# Mutating a nanobody against a Brevibacillus carrier domain

The target, from a Brevibacillus carrier domain-containing protein: MGTTNSADYGLVIKNDLAEIIKSHYGQEVDPASISNDLDIIKQYNLDSIVIMELLVTIEKRFDIQIEDDELSSELVRTIHTVVTYIQSKKR

The starting nanobody: QVQLQESGGGLVQAGGSLRLSCAASGTTSILDAMGWYRQAPGKERELVAGINSGRYAKYADSVKSRFTISRDNAKNTVYLQMNSLKPEDTAVYYCAALLLGPELYMYWGQGTQVTVSS

Computed backbone of the complex, before any changes:
Amino acid sequence: MGTTNSADYGLVIKNDLAEIIKSHYGQEVDPASISNDLDIIKQYNLDSIVIMELLVTIEKRFDIQIEDDELSSELVRTIHTVVTYIQSKKR
Amino acid sequence: QVQLQESGGGLVQAGGSLRLSCAASGTTSILDAMGWYRQAPGKERELVAGINSGRYAKYADSVKSRFTISRDNAKNTVYLQMNSLKPEDTAVYYCAALLLGPELYMYWGQGTQVTVSS
């Protein structure tokens, strides 16, 4: 029986991000190469459509609802920030 | 604050066309992304098309060449022209929008039904 932790959430999000980047930009990204503290917006030049799709994917993947006043412009900047937010919604 | 109002849904025969509109109110800021998602009964919500403030557009593979997204930045309004409609396009279509300001805001409309009869 496996144990779920923040590293598991991070890997799931990295996989989702890599697929979104491939779908929208045609760029192959190895999910394992994405550092948790990497500025993913700057590194992959994410446009607002891709950011919107990432947020929708996170809500669905983790069965959460991102509320308007809970978000900051930094939420999606790193894997770490996204994982921290998801953990706050799950506990 | 921001509210999204969809219009233009309805019943149409296969091969027909519909044009959806979604107007954003409650902000003077140009929304950084606007788009359409759809959800059919028993299926997951999926992106149909998105467009940024610079009018760069992306489409789901299933709707490429048949659907066209556009926007009027002055009106904060997004449009989806749907041509050559198929029964599998039947779904509730939701308008979505993203504002990237000092805070990040994501907004959803209430949805509009599109039904394509064979």

The site comprised a largely hydrophobic helical surface running from Ser48 to Lys60, an acidic loop from Ile66 to Ser72, and neighbours including His24, Asp47, Ser73 and Val76. The nanobody met it with its three binding loops (CDR1, CDR2 and CDR3) and part of its framework. Numbering is sequential along each chain and follows no antibody scheme.

All structures and binding changes were predicted by computation, and none was confirmed by measurement. Each mutant was built on, and compared with, the best design so far, called the working design.

## 1. K58F

Lys58 in CDR2 hydrogen-bonded to the backbone of target His24 and lay against His24 and Ile49. With K58F, predicted binding was far worse, and lysine stayed. No reliable complex emerged. Phenylalanine cannot donate a side-chain hydrogen bond, which may explain the loss.

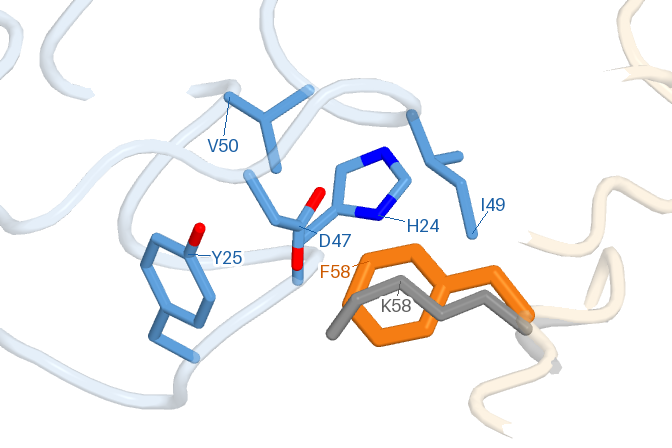
K58F (old side chain gray, new orange) laid onto the earlier pose near target His24, Asp47 and Ile49 (blue). The close-ups each come from a single predicted structure, whose polar contacts are dashed; some don't hold up in repeat predictions, and the text doesn't count them.

## 2. L98S and L104H

In CDR3, Leu98 touched target Ser48, Ile51 and Met52, while Leu104 touched Leu55 and Leu71. Computed binding for L98S with L104H was much weaker, so both were discarded. The mutant could not be placed with confidence. Polar side chains probably suited this greasy surface poorly, though their effects were not separated.

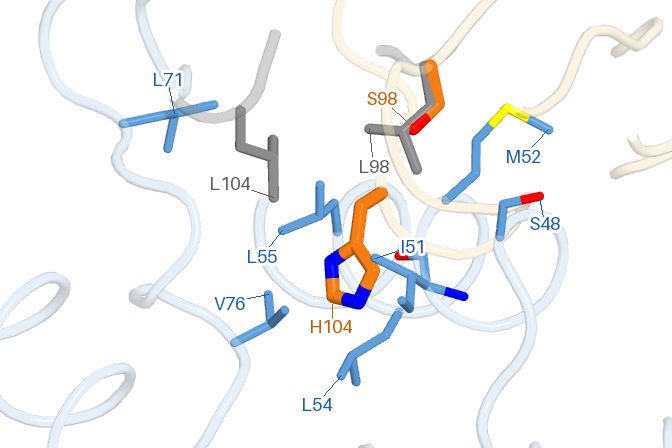
L98S and L104H laid onto the earlier pose near target Ile51, Met52, Leu55 and Leu71.

## 3. G50I and L104M

Gly50 in CDR2 only grazed target Ile49, and Leu104 rested on Leu55 and Leu71. With G50I and L104M, the target was expected to be held more weakly, and neither was kept. The binding geometry was uncertain. Isoleucine may have crowded the space at glycine, or flexible methionine may have fitted less snugly.

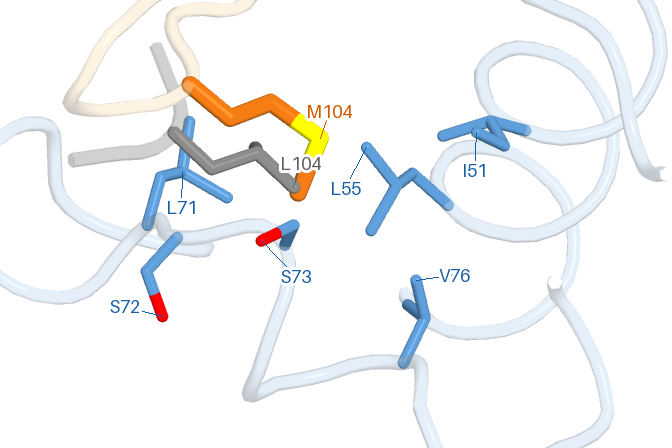
L104M with target Leu55, Leu71 and Val76.

## 4. Y105S

Tyr105 in CDR3 leaned against target Asp68. Y105S made the nanobody bind better in the prediction and entered the working design. Serine hydrogen-bonded to Asp68, although binder Pro102 lost its backbone hydrogen bond to Ser73. A small polar group plausibly suited the acidic loop better than a bulky ring.

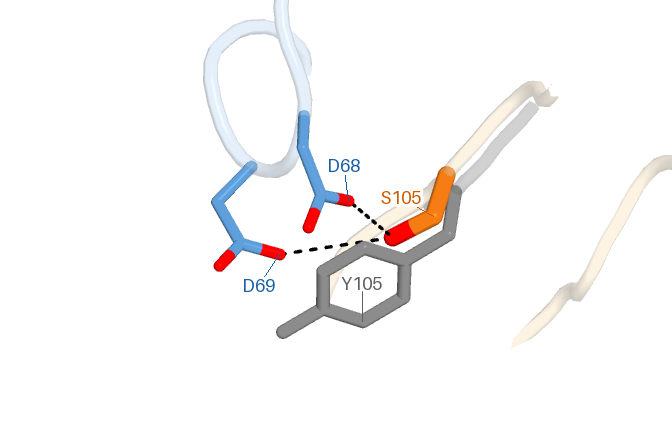
Y105S with target Asp68 and Asp69.

## 5. Y56K

Tyr56 in CDR2 made only marginal contact with target Ile49. The Y56K mutant was predicted to perform on par with the working design and was not adopted. Lysine was equally distant, suggesting that this position contributed little.

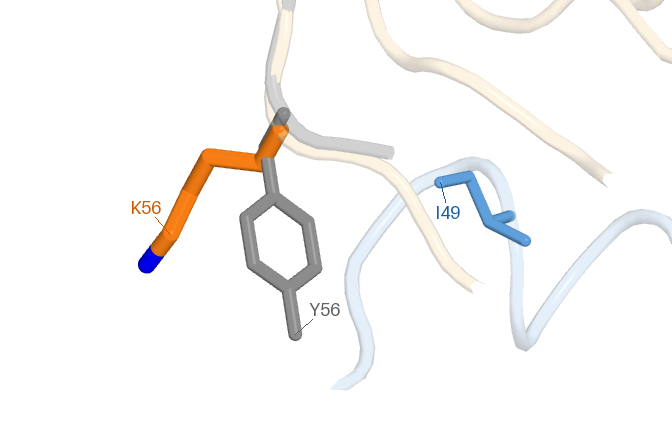
Y56K with target Ile49.

## 6. Y107W

Tyr107 in CDR3 just brushed target Asp68. Computed binding was essentially unaltered by Y107W, so tyrosine remained. Tryptophan lay against Asp68 and hydrogen-bonded to it, but binder Ser105 lost its bond to the same residue. The gain and loss may have cancelled.

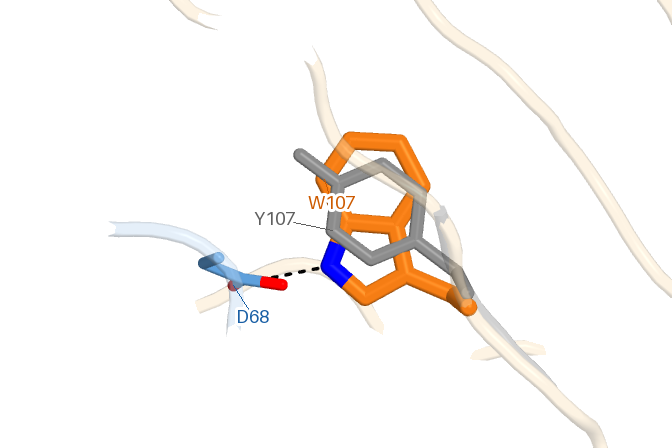
Y107W with target Asp68.

## 7. A97L

Ala97, at the base of CDR3, scarcely reached target Met52. With A97L, the modelled hold on the target was far weaker, and alanine was retained. No dependable pose was found. Leucine was perhaps too long for the space beneath the loop.

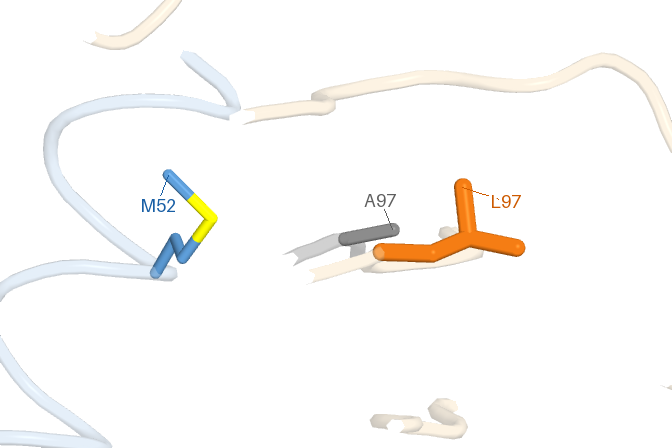
A97L with target Met52.

## 8. L98I

Leu98 sat against target Ser48, Ile51 and Met52. L98I made predicted binding much worse and was dropped. The complex could not be modelled reliably. Isoleucine is as hydrophobic as leucine but branches closer to the backbone, so shape apparently mattered here too.

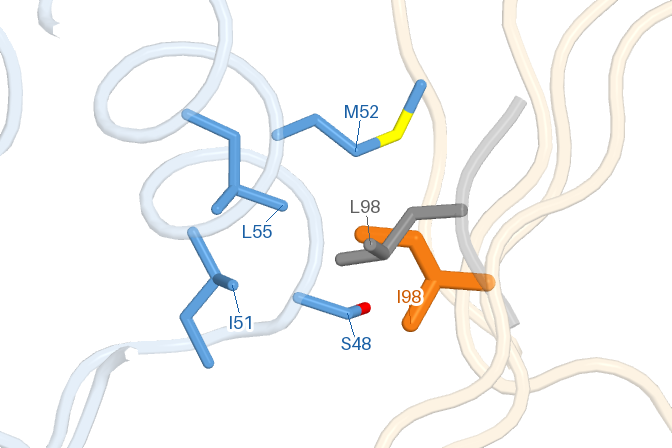
L98I with target Ser48, Ile51 and Met52.

## 9. L99R

Leu99 in CDR3 had no lasting contact with the target. The L99R mutant was predicted to outperform the working design and replaced it. Arginine made no lasting contact either, and binder Ser105 lost its hydrogen bond to Asp68, so the contacts did not explain the gain. Long-range attraction to the acidic target was one possibility.

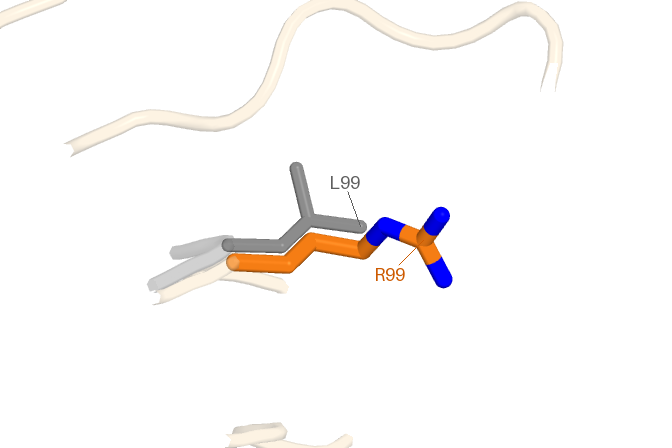
L99R, with no target residue close enough to be drawn.

## 10. L104E

Leu104 now nestled among target Leu55, Leu71 and Val76. Computed binding for L104E was far weaker, and leucine stayed. The mutant had no trustworthy pose. Burying a carboxylate among hydrophobic residues, beside an acidic loop, was probably costly.

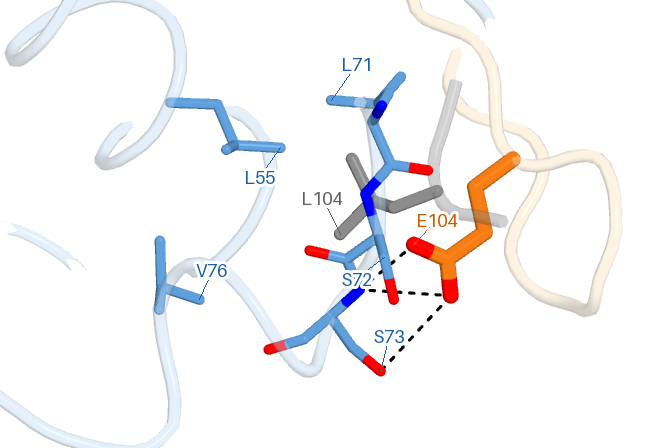
L104E with target Leu55, Leu71 and Val76.

## 11. A97V and Y107N

Ala97 grazed target Met52, and Tyr107 by now rested on Asp68. With A97V and Y107N, the target was expected to be held more tightly, and both were carried forward. Valine, shorter than the leucine tried earlier, still only grazed Met52, while asparagine hydrogen-bonded to Asp68.

Elsewhere in the binder, Arg99 formed a salt bridge with target Asp69, Leu104 made a backbone-to-backbone hydrogen bond with Asp69 but left Val76, and Ser105 regained its bond to Asp68. This polar network probably accounted for the gain, which could not be assigned to either mutation alone.

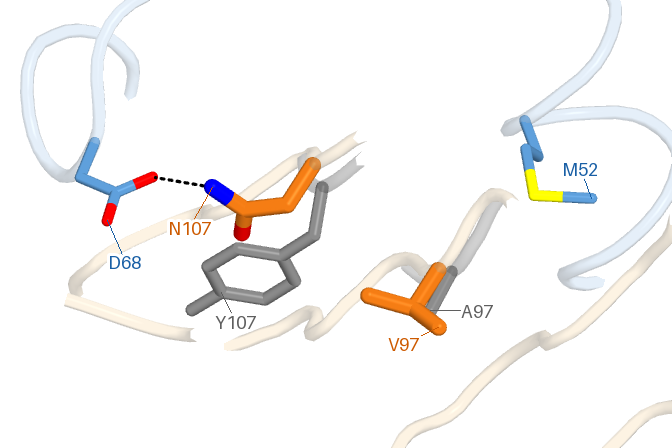
A97V and Y107N with target Met52 and Asp68.

## 12. N52W and E103V

Asn52 in CDR2 touched target Ile49, while Glu103 in CDR3 pressed against the like-charged Asp69. N52W with E103V made predicted binding far worse, and both were set aside. No convincing complex formed. Removing the charge should have eased repulsion, so tryptophan's bulk or valine's shape was the likelier cause.

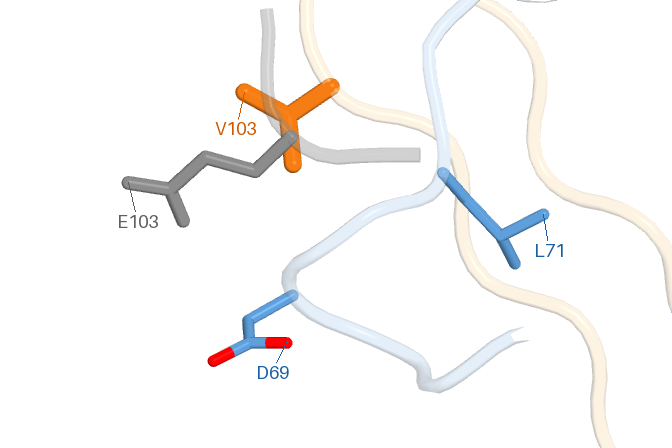
E103V with target Asp69 and Leu71.

## 13. N52R

Asn52 lay against target Ile49. The N52R mutant was predicted to perform far below the working design, and asparagine was kept. Its placement on the target was unresolved. Together with the tryptophan mutant, this suggested little room for a large side chain.

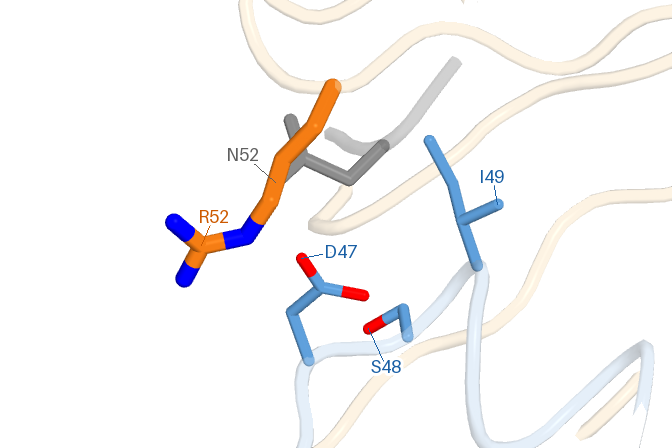
N52R with target Asp47, Ser48 and Ile49.

## 14. L100I and E103I

In CDR3, Leu100 contacted target Ser48 and Ile51, and Glu103 remained beside Asp69. Computed binding for L100I with E103I was much weaker, so neither was adopted. Ile100 kept Ser48 but lost Ile51, and Ile103 merely skimmed Asp68, Leu71 and Ser72.

Binder Leu98 gained contact with Ser48 and Leu104 with Ser72, but the Arg99 salt bridge and the hydrogen bonds from Leu104 to Asp69 and Ser105 to Asp68 disappeared. Branching near the backbone, at either position, may have reshaped CDR3.

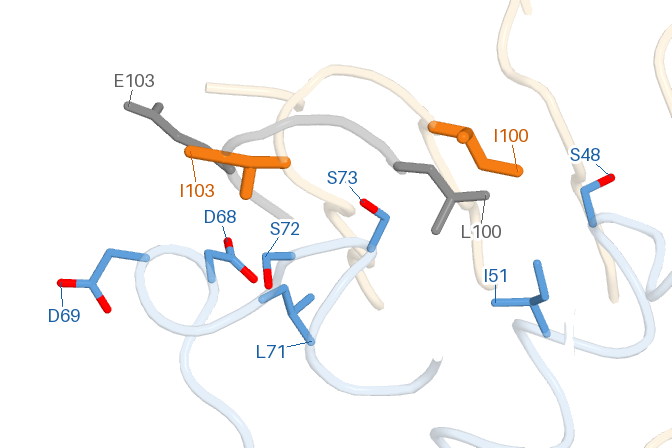
L100I and E103I with target Ser48, Ile51, Asp68, Leu71 and Ser72.

## 15. R99L

Arg99 formed a salt bridge with target Asp69. With the reversion R99L, the modelled hold on the target was far weaker, and arginine stayed. No pose could be assigned with confidence. Leucine cannot pair with aspartate, and the loop had apparently come to depend on the positive charge.

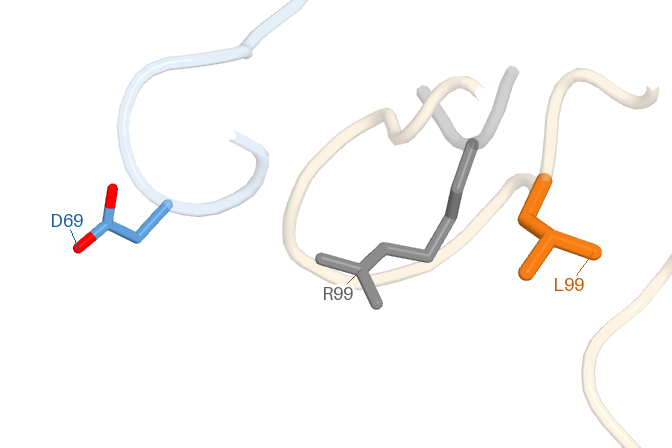
R99L with target Asp69.

## 16. E103L and M106L

Glu103 faced the like charge of target Asp69, while Met106 in CDR3 lay across Leu55, Val56 and Glu59. E103L with M106L improved predicted binding, and both joined the working design. Leu103 rested on Asp69 and Ser72, and Leu106 kept Leu55 and Val56. Binder Pro102 recovered its backbone hydrogen bond to Ser73, while framework Glu44 lost its salt bridge with target Lys60.

Leucine may have relieved the repulsion without the awkward branching of valine or isoleucine, but no mutation at 103 or 106 was tested alone.

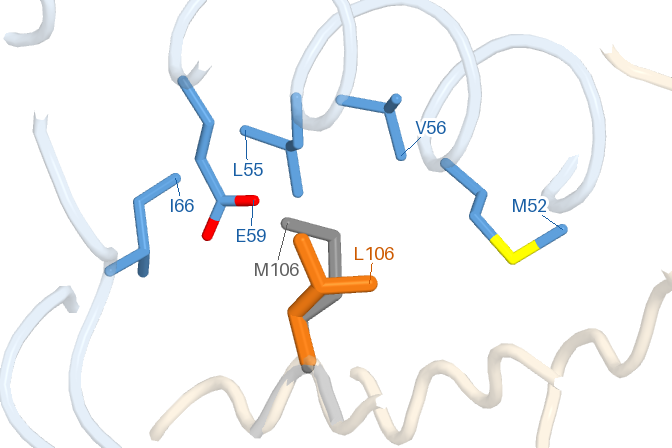
M106L with target Met52, Leu55, Val56 and Glu59.

## 17. S105R

Ser105 hydrogen-bonded to target Asp68. The S105R mutant was predicted to perform worse than the working design, and serine was retained. Despite its opposite charge, arginine hardly reached Asp68. Binder Glu44 regained its salt bridge and Leu104 its contact with Val76, but Arg99 lost Asp69, Pro102 lost Ser73 and Leu103 lost Ser72. Like tyrosine, arginine was probably too large here.

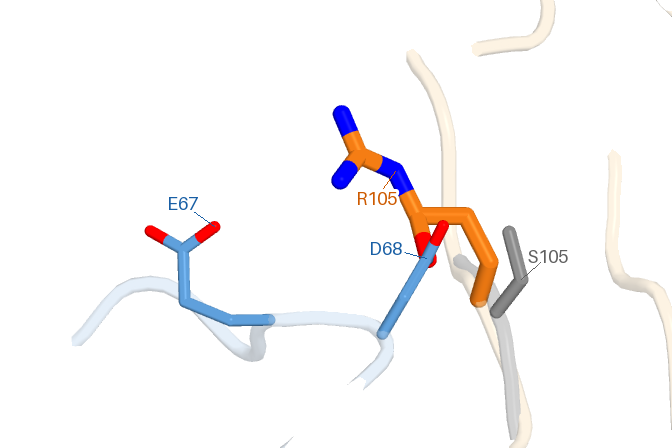
S105R with target Glu67 and Asp68.

## The final design

The best design overall was mutant 16, carrying A97V, L99R, E103L, Y105S, M106L and Y107N, all in CDR3. It was predicted to bind far better than the starting nanobody, with a confidently modelled interface.

Its sequence: QVQLQESGGGLVQAGGSLRLSCAASGTTSILDAMGWYRQAPGKERELVAGINSGRYAKYADSVKSRFTISRDNAKNTVYLQMNSLKPEDTAVYYCAVLRLGPLLSLNWGQGTQVTVSS

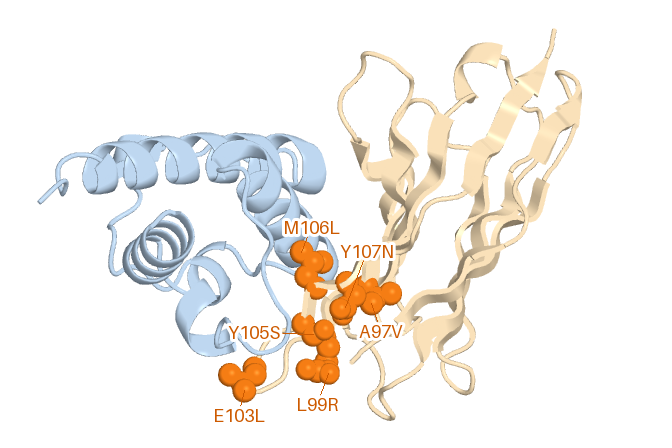
The final complex, with the target pale blue, the binder pale orange and the side chains that differ from the start as orange spheres.

## What the target wants from a binder

The predictions favored leucines over the target's hydrophobic surface: binder Leu98 on Ile51 and Met52, Leu100 on Ile51, Leu104 on Leu55 and Leu71, and Leu106 on Leu55 and Val56. Framework Tyr37 and Trp108, never varied, also covered Val56 and hydrogen-bonded to Glu53 and Glu59, respectively.

At the acidic loop, they favored Arg99 opposite target Asp69, small hydrogen-bonding side chains at 105 and 107 opposite Asp68, and, less certainly, leucine at 103. The binder's backbone at Pro102 and Leu104 added hydrogen bonds along this edge. In CDR2, they favored keeping compact Asn52 beside target Ile49, and Lys58, which finally formed a salt bridge with Asp47.

The predictions argued against charge at 104, isoleucine at 98, a ring at 58, and large side chains at 52, 97 and 105. Paired mutations also cast doubt on polar residues at 98 and 104, isoleucine at 50 and 100, methionine at 104, and valine or isoleucine at 103.